User: An aspartate stands out at the edge of a largely hydrophobic, helical site on my target, a bacterial DUF2384 domain-containing protein. How does my 91-residue minibinder meet that site?

Target: MHIAMSAFILDTLAPDLIAAVRAGLPVTAVDDALASGRVTAAELDRLAIPRKTLAHRRAKGRLTPDQSDRLLRVLRIVTEAETAFADRVRAGIWLRRPTTTLGGEAPLDLLDTEIGARQVETLLGRIAHGIAA

Starting binder: GGIKTLSEFIAVMAAYMKFGIKVHKKAIKLAKEKKEKGLSPKEVERKVKKIVKEEYKKAVKAHPKALSLVSKRRIKRFLKAIEKYAIKQIN

Structure prediction before any mutation:
Amino acid sequence: MHIAMSAFILDTLAPDLIAAVRAGLPVTAVDDALASGRVTAAELDRLAIPRKTLAHRRAKGRLTPDQSDRLLRVLRIVTEAETAFADRVRAGIWLRRPTTTLGGEAPLDLLDTEIGARQVETLLGRIAHGIAA
Amino acid sequence: GGIKTLSEFIAVMAAYMKFGIKVHKKAIKLAKEKKEKGLSPKEVERKVKKIVKEEYKKAVKAHPKALSLVSKRRIKRFLKAIEKYAIKQIN
């Protein structure tokens, strides 16, 4: 259910998301993500846009399509975790806790690839729909 | 119209995910009811459509701003897809 629901939601949002990614998100999207308290600058440096590259992108005003896609992927998975736990603090702890079923990696650290993000989404589906029931 | 900001993207994702979780929980209960009472495929279809309709009305009341960012045509397609998926999983 969780994976199927995520697919339905993304398909519904796809035209807006594709256009935004292709245009490149405004560089202020990084500031908005940081201000939300969901991720740290160090985490975005590793997962979406390296700090050196961000400095160059601030001069241009926009992220690249690749950086935009990575930023949206991170925020999508963080949002899914917050929703699955119904608790932002518990979701934040879980995202950063090394997890045996993920090979000892923290879920957040797997979000640098689409394959890793899918593994995290699968595990979140169990949390949202199955394990706690 | 449409989603223009990161905040709007987060709000829309959260609203639809919460809707999905509520529909899923009720679909599990319906699957147990079907097994226990021997509900026909048509009865399952009717009950799934009712669940989705009622839960979506609640979602709109809870997140009116977020759900207004998605076109009515895409919403209808989404709800129909959710209905079909749930019916298939139960039947």

Advisor: The structures and effects I describe are computed predictions, plausible but unverified by experiment. That aspartate, target D16, forms a salt bridge with binder R74. The binder's first and fourth helices cover most of the site, joined by a short opening loop. This starting design is the current lead.

User: What happens to binding if we go with A14I?

Advisor: It's predicted to be roughly unchanged, so the lead stands. Alanine, in the first helix, only grazes target T79 and T83. Isoleucine also brushes target R38, but none of these contacts is close.

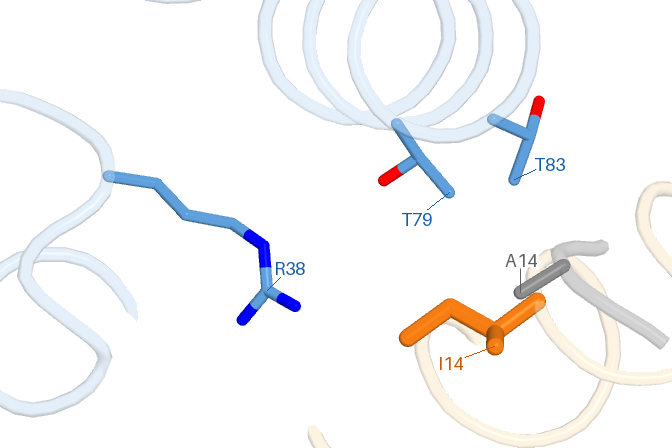
A14I beside target R38, T79 and T83, with the old side chain gray, the new one orange and target residues blue. Here and below, any dashes link polar atoms that lie close in one sampled model; a bond that most other predictions lack is treated as absent in the text.

User: Is the Y16K variant a weaker or stronger partner for the target?

Advisor: Weaker, the prediction says. Lysine keeps this first-helix tyrosine's contact with target I9 and adds a hydrogen bond to T12. That may not repay the cost of placing a charge against a hydrophobic surface.

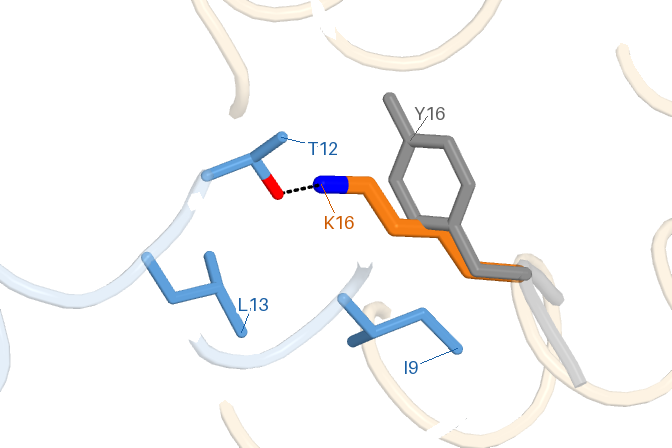
Y16K with target I9, T12 and L13.

User: Tell me plainly whether I10Y helps or harms binding.

Advisor: Harms, as modelled. Isoleucine rests against target R38 from the first helix. Tyrosine may be too bulky there, but this design cannot be placed reliably, so that is a guess.

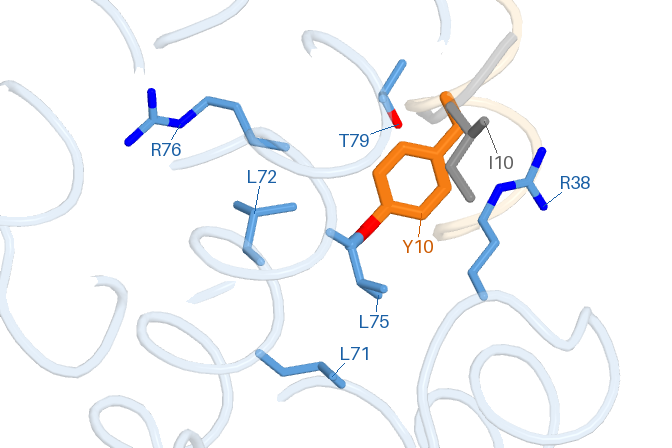
I10Y among target R38, L72, L75 and T79.

User: How does F9E stack up against the current lead on binding?

Advisor: Far behind it, by prediction. From the first helix, phenylalanine nestles among target L13, L17, L72 and R76. The glutamate design's pose is uncertain, but burying a charge among leucines is probably costly.

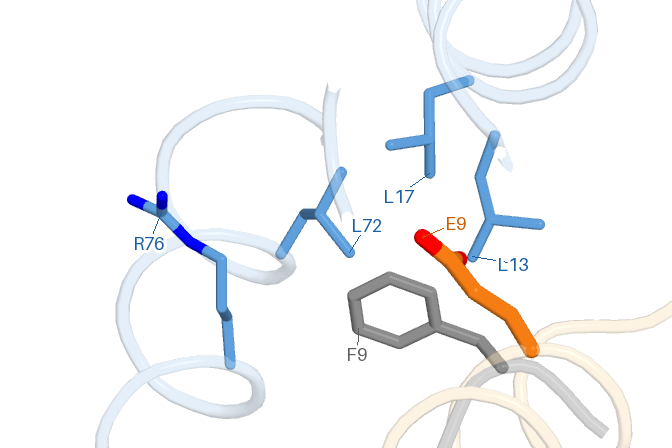
F9E with target L13, L17, L72 and R76.

User: Could F9I cost the binder some of its grip?

Advisor: No, the predicted grip stays about as before. Isoleucine retains only target L17 of the ring's partners, while binder I10 shifts from target R38 to L75. Hydrophobic character seems to matter more here than the ring itself. The lead keeps F9.

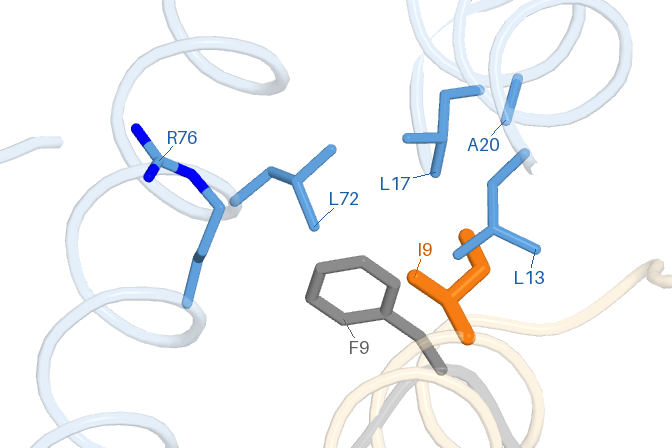
F9I near target L13, L17, L72 and R76.

User: What happens to binding with H24Q?

Advisor: Little is expected to change, so H24 stays. This first-helix histidine lies against target M1 and H129. Glutamine hydrogen-bonds to the backbone of target M1 and I3 and touches target H2, I3 and H129. Losses elsewhere, including binder Y85's contact with target M1, may offset the gains.

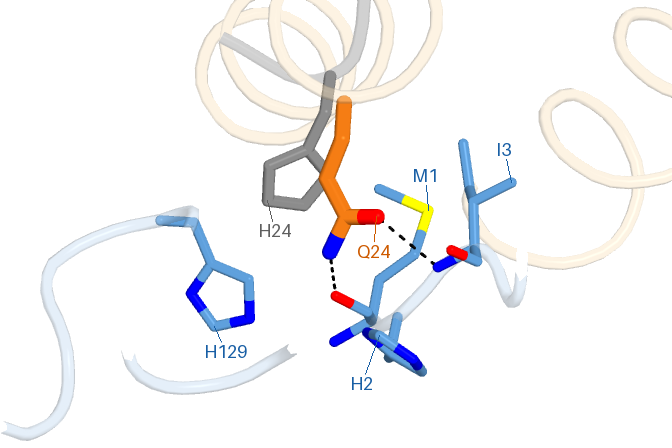
H24Q with target M1, H2, I3 and H129.

User: Is the I3E design a weaker or stronger partner?

Advisor: Weaker, it appears from the model. In the opening loop, binder I3 leans on target L13 and makes a backbone hydrogen bond to D16. Glutamate holds no lasting contact, plausibly because it suits neither the greasy leucine nor the like-charged aspartate.

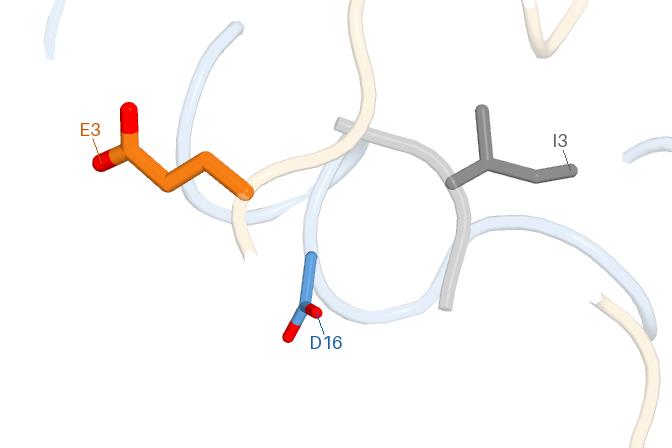
I3E near target D16, with the old binder laid onto the new pose.

User: Tell me plainly whether F78W helps or harms.

Advisor: It's predicted to harm binding. This fourth-helix phenylalanine fits against target M5, F8 and I9. Tryptophan's larger ring may crowd them, though there is no dependable pose to confirm it.

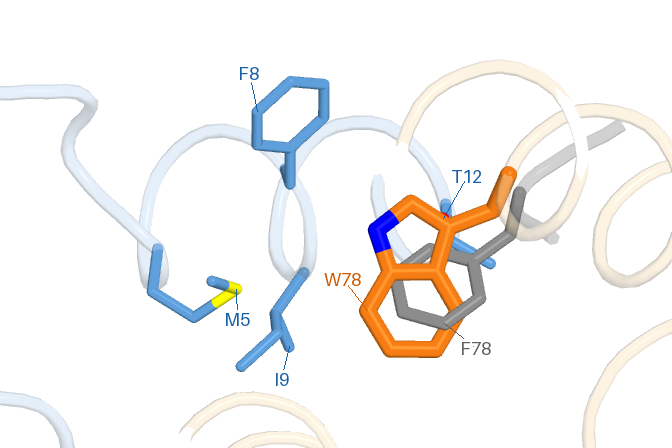
F78W beside target M5, F8, I9 and T12.

User: How does A81M compare with the current lead?

Advisor: Roughly level in predicted binding, so it isn't kept. Both side chains reach target F8 from the fourth helix, and methionine's extra length finds no new partner.

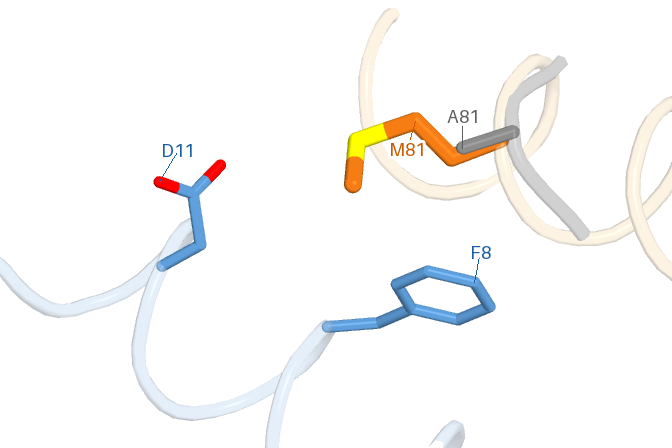
A81M with target F8 and D11.

User: Could I28L loosen the binder's grip?

Advisor: No, the modelled grip is much the same, and the lead stands. Isoleucine, in the first helix, only skims target H129, and leucine makes no consistent contact, so there seems little to lose.

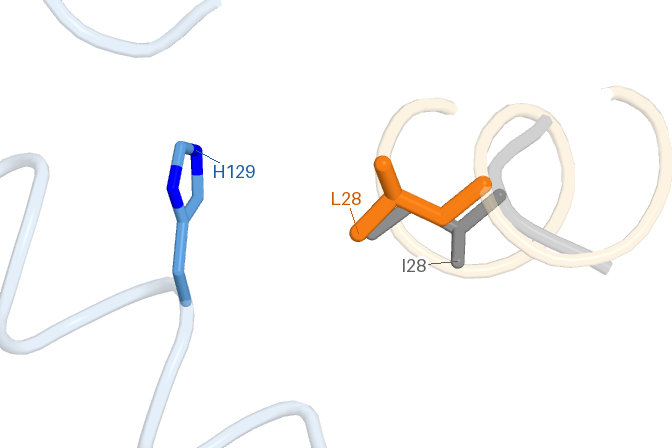
I28L near target H129.

User: What happens if we go with A14G?

Advisor: Nothing really; computed binding is about the same. Glycine, like alanine, hardly reaches target T79 and T83. With isoleucine also neutral, this first-helix position looks tolerant. Alanine stays.

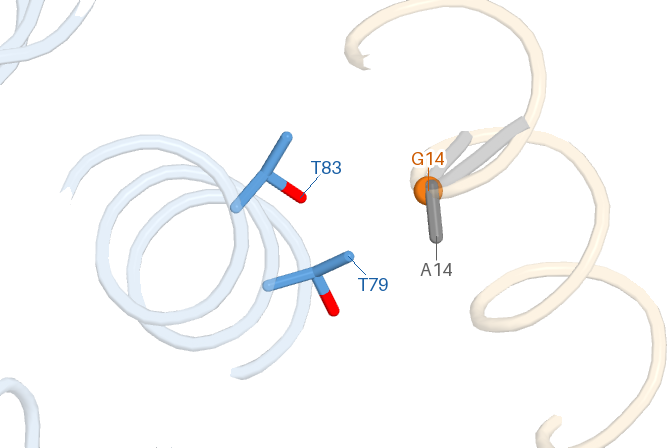
A14G with target T79 and T83.

User: Does Y16M make a weaker or stronger partner?

Advisor: Much stronger, the prediction says, and this design becomes the current lead. Methionine keeps tyrosine's contact with target I9 and adds T12. Nearby on the first helix, binder M13 trades target I9 for T79 and E80. A flexible, uncharged chain probably settles in better than a rigid ring, without lysine's charge penalty.

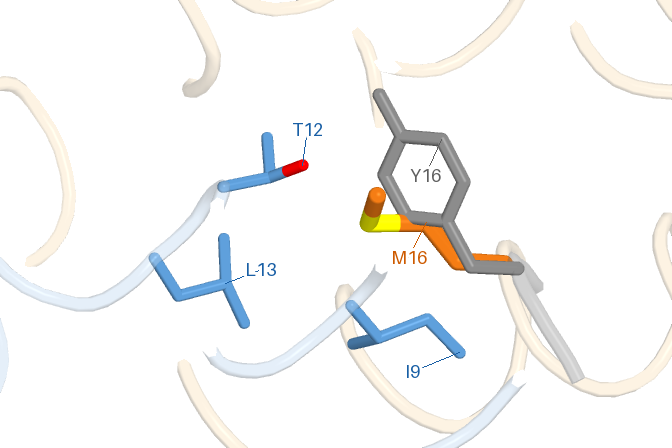
Y16M beside target I9, T12 and L13.

User: Tell me plainly whether adding A86Y helps or harms.

Advisor: Neither, really, as modelled, so it is left out. This fourth-helix alanine has no stable partner, whereas tyrosine reaches target M1. Touching a potentially mobile chain end may be worth little.

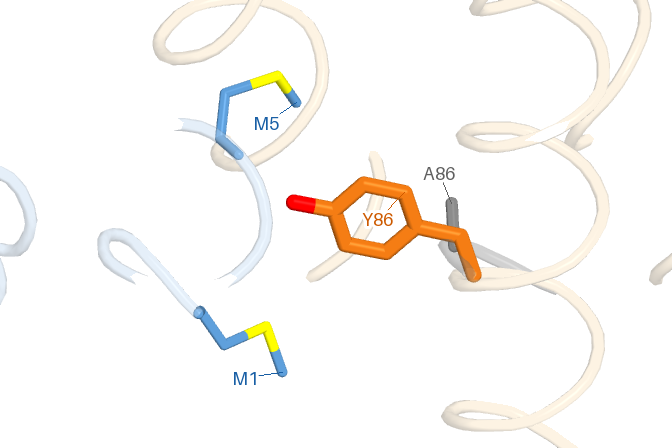
A86Y with target M1 and M5.

User: How does I3N stack up against the current lead?

Advisor: Behind it in predicted binding. The loop isoleucine's contacts with target L13 and D16 disappear, and binder F9 leaves target L13, L72 and R76, although binder K4 gains a salt bridge to D16. Since uncharged asparagine falls short as glutamate does, lost hydrophobic packing is the likely common cause.

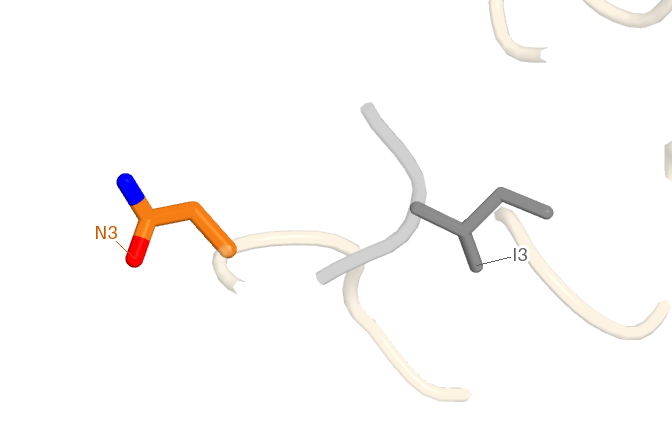
I3N, with the old binder laid onto the new pose.

User: Could G20I cost the binder some grip?

Advisor: Yes, the predicted grip loosens. Glycine, in the first helix, scarcely meets target M5. Isoleucine presses against target M5 and I9, but binder F78 loses those same partners. The glycine seems to leave room that the ring needs.

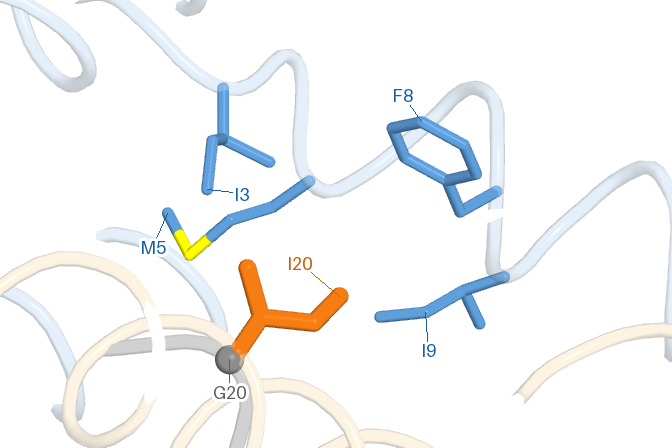
G20I among target I3, M5, F8 and I9.

User: What happens to binding with L6M?

Advisor: It's predicted to get much weaker. Leucine, early in the first helix, tucks against target A29, A33 and L75. Methionine keeps L75 but exchanges the alanines for target D32 and L72. Leucine's branched shape probably fits better over those small side chains.

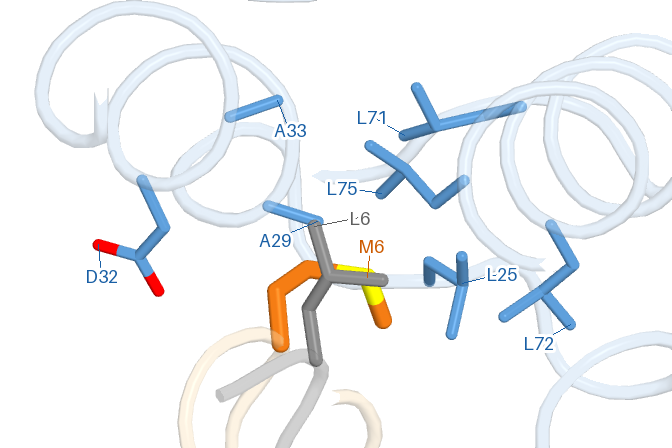
L6M with target A29, D32, A33, L72 and L75.

User: Is the R74K design a weaker or stronger partner?

Advisor: Far weaker, according to the model. From the fourth helix, lysine preserves arginine's salt bridge with target D16 but loses its contact with P15, and binder I3 no longer packs against D16. Arginine's reach and broad, flat tip apparently supply something that charge alone cannot.

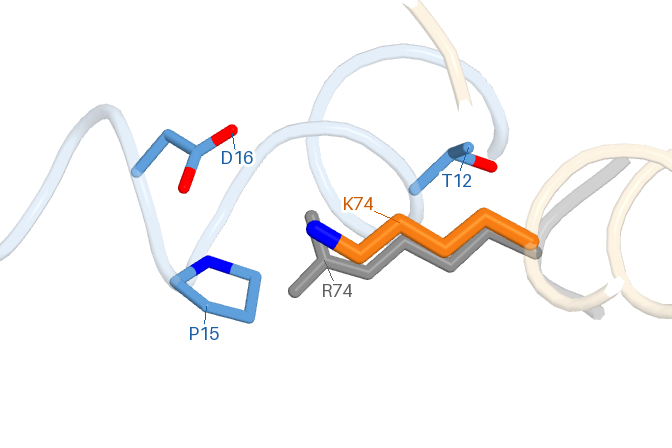
R74K beside target T12, P15 and D16.

User: Tell me plainly whether M13Y helps or harms.

Advisor: Helps, by prediction, and the replacement joins Y16M in the current lead. Tyrosine keeps this first-helix methionine's contacts with target R76, T79 and E80, adds target I9 and L10, and hydrogen-bonds to E80. A ring with a polar tip seems well matched to a spot where hydrophobic and charged residues meet.

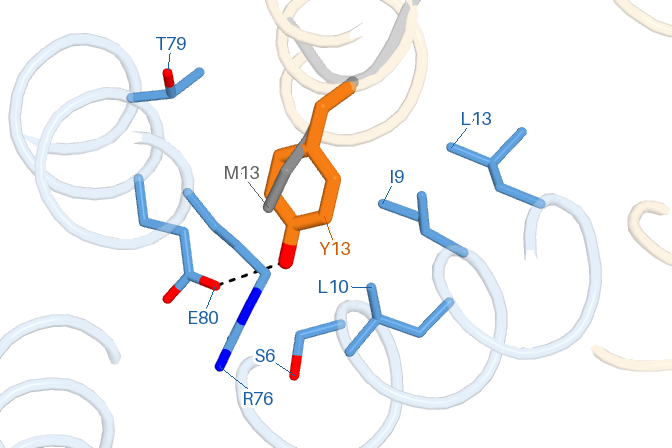
M13Y among target I9, L10, R76, T79 and E80.

User: How does F78V measure up to the current lead?

Advisor: Far behind it in computed binding. The fourth-helix phenylalanine now spans target M5, F8, I9 and T12, while valine reaches only F8 and T12. With tryptophan also unfavorable, the space appears sized for phenylalanine.

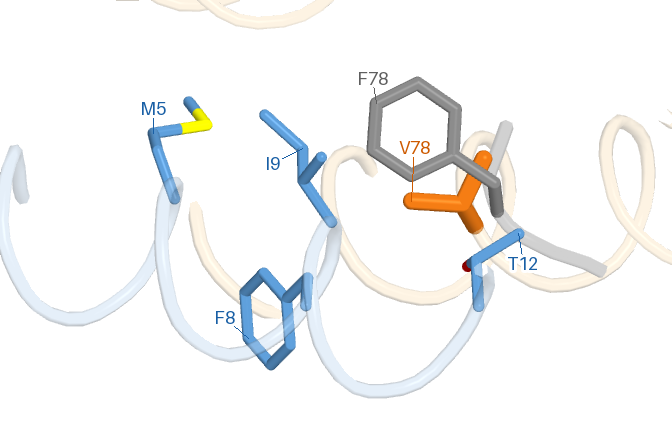
F78V with target M5, F8, I9 and T12.

User: Which design ranks best overall?

Advisor: The one carrying Y16M and M13Y. It is predicted to bind far better than the start, and its interface is modelled with confidence.

Its sequence: GGIKTLSEFIAVYAAMMKFGIKVHKKAIKLAKEKKEKGLSPKEVERKVKKIVKEEYKKAVKAHPKALSLVSKRRIKRFLKAIEKYAIKQIN

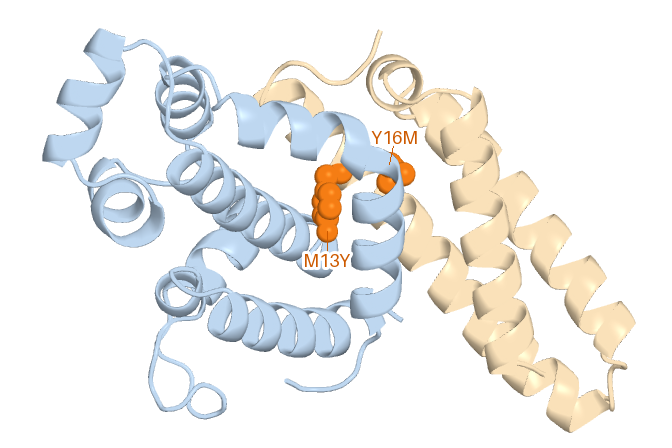
The whole final complex, with the target pale blue, the binder pale orange and side chains that differ from the start as orange spheres.

User: So what does this target want from a binder?

Advisor: The predictions favor closely fitted hydrophobic side chains, supported by well-placed polar contacts. On the binder, that means isoleucine at 3 against target L13, leucine at 6 over target A29 and A33, and phenylalanine or isoleucine at 9 by target L17. They favor tyrosine at 13, bridging target I9 and E80, and methionine at 16 against target I9 and T12. On the fourth helix, they prefer arginine at 74 for target P15 and D16, and phenylalanine at 78 across target M5, F8 and I9, with binder G20 apparently leaving it room.

The replacements at binder positions 14, 24, 28, 81 and 86 make little predicted difference, even when they add contacts. The predictions argue against glutamate or asparagine at 3, glutamate at 9, lysine at 16, extra bulk at 10 or 20, and a larger or smaller side chain at 78. Even conservative replacements need care, since L6M and R74K are both expected to weaken binding greatly.